Biochemist: The target is a type VII toxin-antitoxin system MntA family adenylyltransferase antitoxin from Sellimonas.

Target sequence: MCYTIDEIREKIEDTAQKYQIQQIILFGSYAKGTATEESDIDFVVHYGENCRGLKCIEFQLGLEDVLGKEVDVVNIKQVPHYLTRDILKEGLILYDVDRTRDEIDRRNHQVLQRYTEVTRAV

Starting minibinder: SDEERYRRFLERARRRIRRFLRKLLDEVPLTPEQREIVSRALDKGTREKFAKLAKMPPKEGRKGVFRYLDALEKLFKSILSEEQFEEFLDIPLR

Structural biologist: All structures and binding changes here are computed, and none is confirmed by measurement.

Biochemist: Give me a call on binder variant R16L/L89F/R94L: keep, cut, or indifferent?

Structural biologist: Cut; predicted binding worsens. Leu16, in helix 1, gains target Leu61 but loses arginine's hydrogen bond to Gln60 and salt bridge to Glu64. Leu94, at the tail, loses the bridge to target Asp72, while Phe89 keeps its backbone hydrogen bond to target Gly53. Lost charge pairing may matter, but no substitution is isolated.

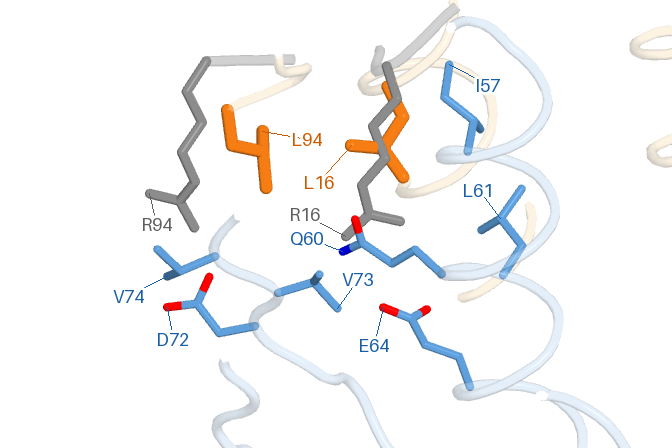
R16L and R94L near target Gln60, Glu64 and Asp72, with old side chains gray, new ones orange and target residues blue. In every panel, a dashed line is a polar contact in that particular model; the text follows the consensus of the predictions, so the two can differ.

Biochemist: Any binding penalty from L89Y?

Structural biologist: Yes, a predicted penalty. Like leucine, Tyr89 in helix 4 rests against target Arg52, but the backbone bond to Gly53 disappears. The ring may displace the main chain.

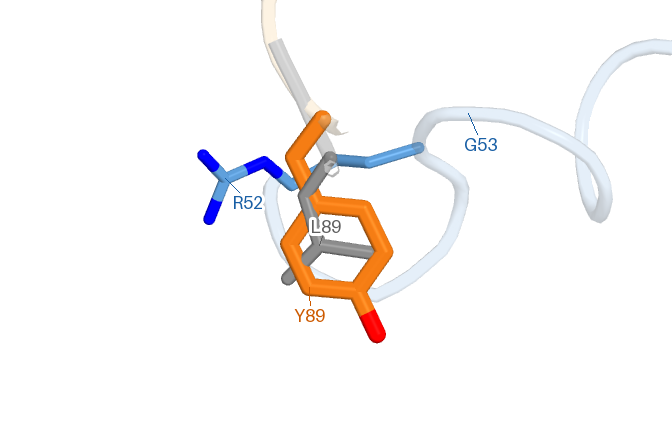
L89Y beside target Arg52 and Gly53.

Biochemist: Would L89Q be considered affinity-maturing?

Structural biologist: No, predicted affinity stays flat, so the starting design remains the incumbent. Gln89 preserves both the packing on target Arg52 and the bond to Gly53, suggesting that backbone placement matters more than hydrophobicity.

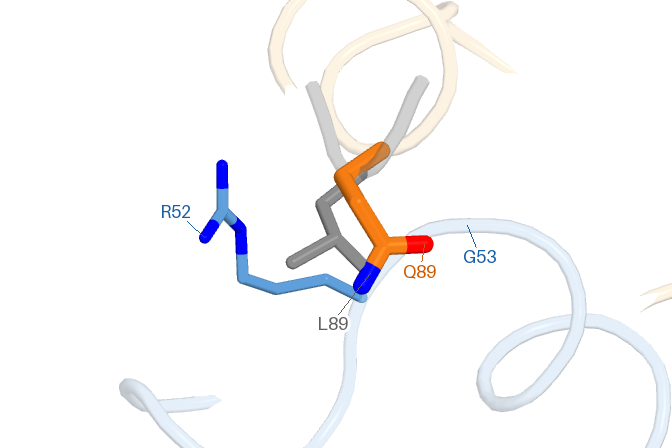
L89Q with target Arg52 and Gly53.

Biochemist: Keep, cut, or indifferent on R8L?

Structural biologist: Keep; modelled binding improves, making this the incumbent. Neither residue at this helix 1 position touches the target consistently, and binder Arg16 loses its hydrogen bond to target Gln60. The contacts don't explain the gain.

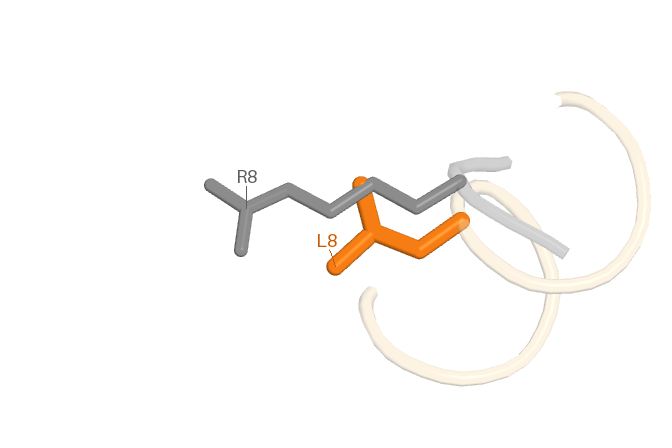
R8L, with no target residue close enough to draw.

Biochemist: Does R5L cost any binding?

Structural biologist: No cost is predicted, and no bonus either. Arginine and leucine, early in helix 1, both merely graze target Gly68, so little changes hands.

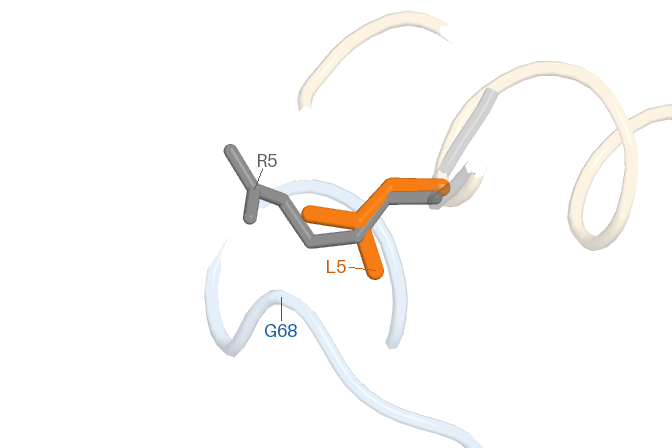
R5L near target Gly68.

Biochemist: Does R94N mature affinity?

Structural biologist: No, computed affinity is level. The incumbent's Arg94 pairs with target Asp72 and lies against Val74; asparagine instead hydrogen-bonds to the Val73 backbone. Either the exchange is even or the tail contributes little.

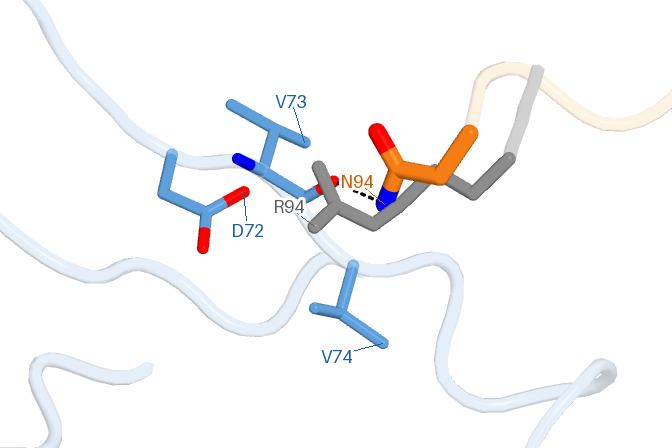
R94N by target Asp72, Val73 and Val74.

Biochemist: Your call on E73D?

Structural biologist: Indifferent; predicted binding is flat. Glu73 in helix 3 bridges to target Lys55 but sits near the like-charged Glu58. The shorter aspartate gives up both and just brushes target Leu54, so lost attraction and relieved repulsion may cancel.

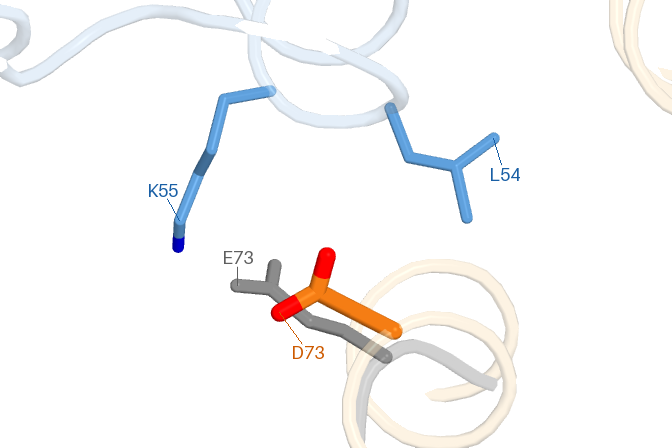
E73D near target Leu54 and Lys55.

Biochemist: Any penalty from R12F/R62H/L89Y?

Structural biologist: Yes, a large one in the prediction. Phe12 in helix 1 still lies against target Glu64 and Glu70 but cannot form arginine's salt bridge to Glu64. His62 in helix 3 replaces a bridge to target Asp65 with a hydrogen bond and packing. Tyr89 again loses the bond to target Gly53. It is unfavorable alone, but I can't apportion the blame here.

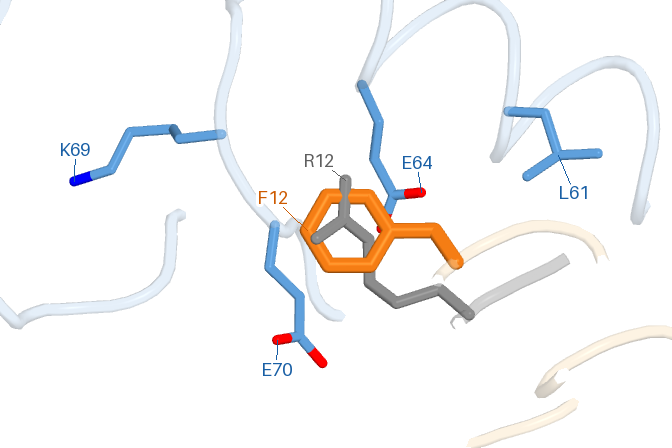
R12F with target Leu61, Glu64, Lys69 and Glu70.

Biochemist: Is L89I an affinity-maturing change?

Structural biologist: No, it sharply erodes predicted affinity. Ile89 still meets target Arg52, but the backbone bond to Gly53 goes, and binder Arg16 leaves target Ile57 while regaining its Gln60 bond. Branching next to the backbone may disturb a geometry that leucine and glutamine allow.

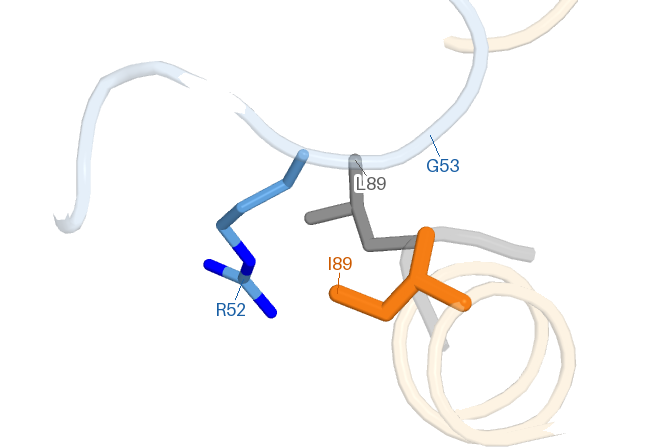
L89I by target Arg52 and Gly53, with the old binder overlaid on the new pose.

Biochemist: Keep or cut R94T?

Structural biologist: Indifferent; modelled binding holds steady. Threonine surrenders arginine's contacts with target Asp72 and Val74 and only skims Val73 and Gln78. That suggests the tail's salt bridge is dispensable.

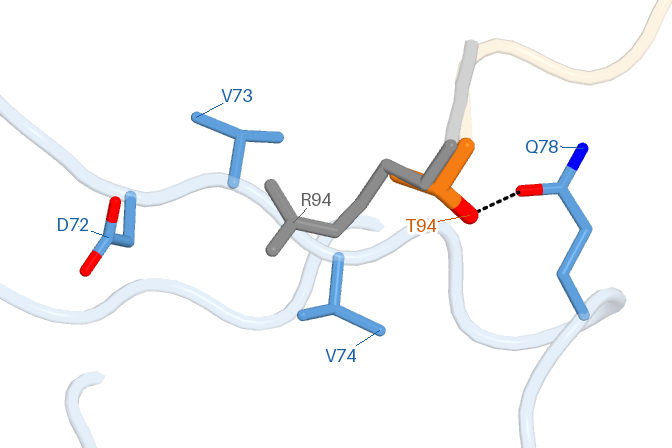
R94T among target Asp72, Val73, Val74 and Gln78.

Biochemist: Is there a penalty for R15N?

Structural biologist: Neither penalty nor bonus is predicted. Arg15 in helix 1 pairs with target Glu70, whereas asparagine makes no lasting contact. An exposed ion pair may be worth little against competing water.

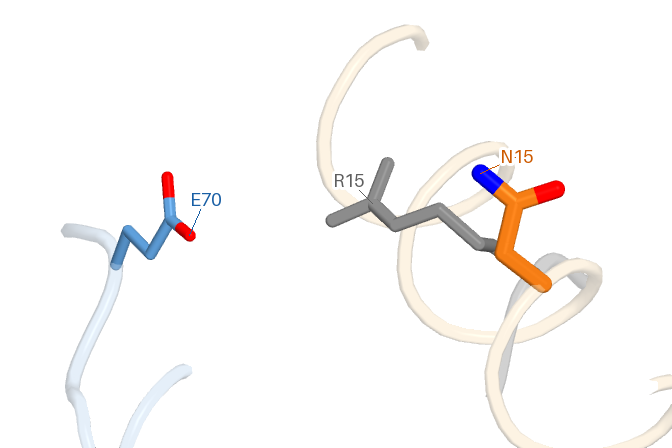
R15N near target Glu70.

Biochemist: Would F9Q count as maturation?

Structural biologist: No, computed affinity falls. Phe9 in helix 1 covers target Leu61; glutamine abandons it to hydrogen-bond with target Asp65. The polar bond probably cannot repay the lost hydrophobic burial.

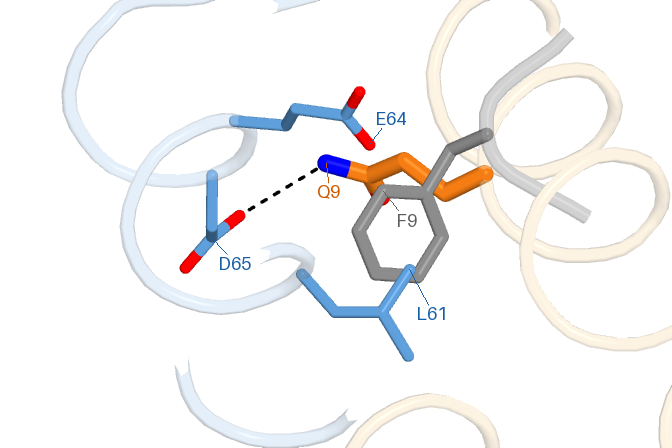
F9Q with target Leu61, Glu64 and Asp65.

Biochemist: Give me a call on R5Y/I17V/E73K.

Structural biologist: Cut; predicted binding is far worse. Tyr5 gains packing on target Gly68 and Lys69 and a hydrogen bond to the Glu64 backbone. Val17, like isoleucine, hardly reaches target Ile57. Lys73 switches salt-bridge partners from target Lys55 to Glu58 and leans on Leu54, which binder Leu69 lets go. That displacement could matter, but the cause isn't isolated.

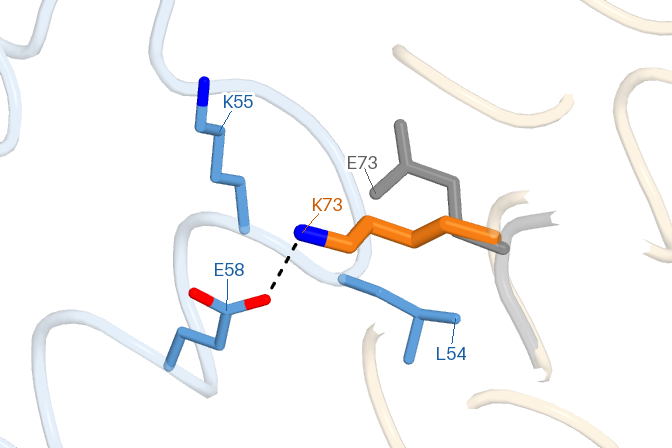
E73K beside target Leu54, Lys55 and Glu58.

Biochemist: Any binding penalty from A13W?

Structural biologist: Yes, the model gives a penalty. Ala13 in helix 1 sits against target Leu61. Tryptophan also reaches target Ile57, Gln60 and Glu64, hydrogen-bonding to the last, but binder Arg12 loses its packing on Glu64 and Arg16 its packing on Ile57. The ring seems to crowd its neighbors.

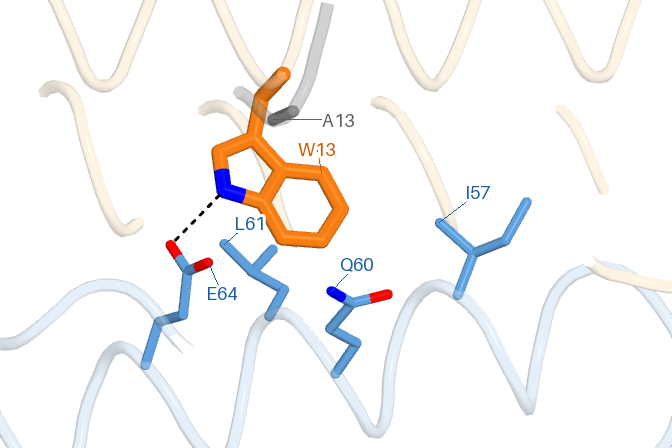
A13W against target Ile57, Gln60, Leu61 and Glu64.

Biochemist: Would R5F/R12L/E73D mature affinity?

Structural biologist: Yes, predicted affinity rises, and this becomes the incumbent. Where arginine only grazed target Gly68, Phe5 spreads over Glu64, Asp65, Gly68 and Lys69. Leu12 retains target Glu70 but releases Glu64, and Asp73 again drops the bridge to target Lys55. E73D alone is neutral. The ring's broader packing is a plausible contributor, but it isn't separated from R12L, and Tyr5 also adds packing in an unfavorable variant.

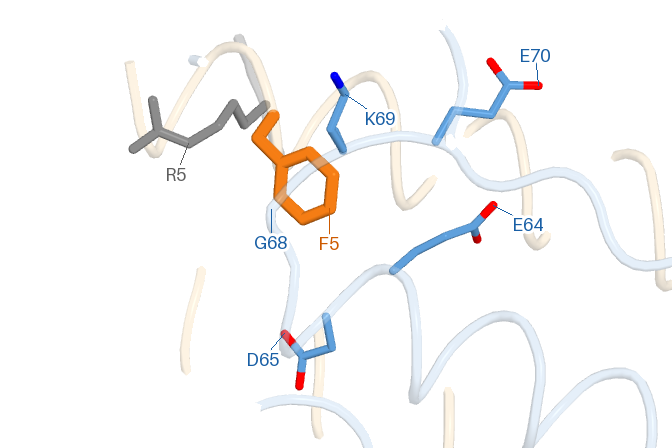
R5F with target Glu64, Asp65, Gly68, Lys69 and Glu70.

Biochemist: Keep, cut, or indifferent on R16K/F20H/F76V?

Structural biologist: Cut; computed binding weakens. Lys16 preserves arginine's contacts and adds target Leu61. In helix 1, His20 keeps target Leu54 and Ile57 but loses phenylalanine's contact with Gly53, while Val76 in helix 3 loses a faint touch on target Leu54. Binder Leu69 also leaves Leu54, and Leu89 loses its bond to Gly53. The hydrophobic patch may be loosening, though no single substitution can be blamed.

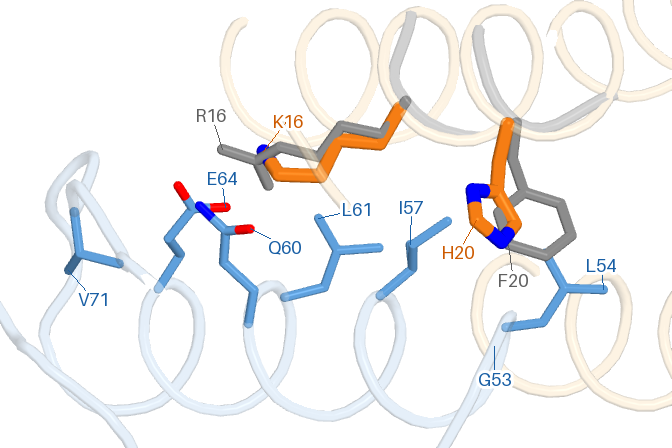
R16K and F20H near target Gly53, Leu54, Ile57, Gln60, Leu61 and Glu64.

Biochemist: Which design comes out best?

Structural biologist: The one carrying R5F/R8L/R12L/E73D. It has a confidently modelled interface and is predicted to bind better than the start.

Final sequence: SDEEFYRLFLELARRRIRRFLRKLLDEVPLTPEQREIVSRALDKGTREKFAKLAKMPPKEGRKGVFRYLDALDKLFKSILSEEQFEEFLDIPLR

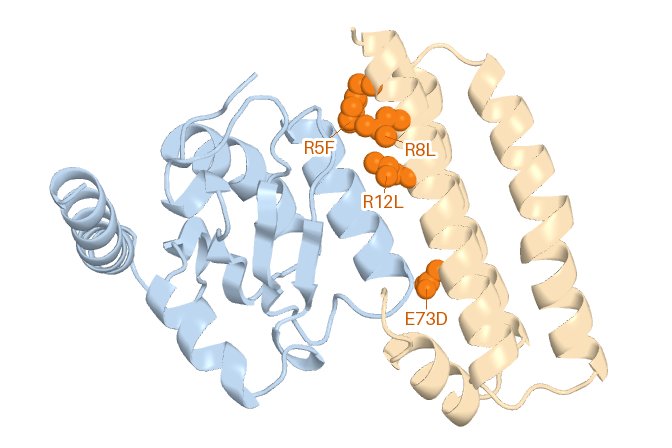
The final complex, with the target pale blue, the binder pale orange and side chains that differ from the start as orange spheres.

Biochemist: What does this target want from a binder?

Structural biologist: The predictions favor hydrophobic cover for the target helix bearing Leu54, Ile57 and Leu61. Binder Phe9, Phe20, Phe66, Leu69, Phe88 and Leu93 supply it, with a small Ala13 among them, though most are not varied individually. At binder position 89, they favor leucine or glutamine, which preserve the backbone bond to target Gly53.

Around that core, the best model pairs binder Arg16 with target Glu64, Arg62 with Asp65, and Glu86 and Asp90 with Arg52. The salt bridges from binder positions 15, 73 and 94 each look expendable. Leu8 is favored for unclear reasons, and Phe5 and Leu12 are supported only in combination, alongside Asp73.

The predictions argue against polar glutamine at binder position 9, bulky tryptophan at 13, and tyrosine or especially isoleucine at 89. Extra contacts seem to offer little when they disturb existing packing.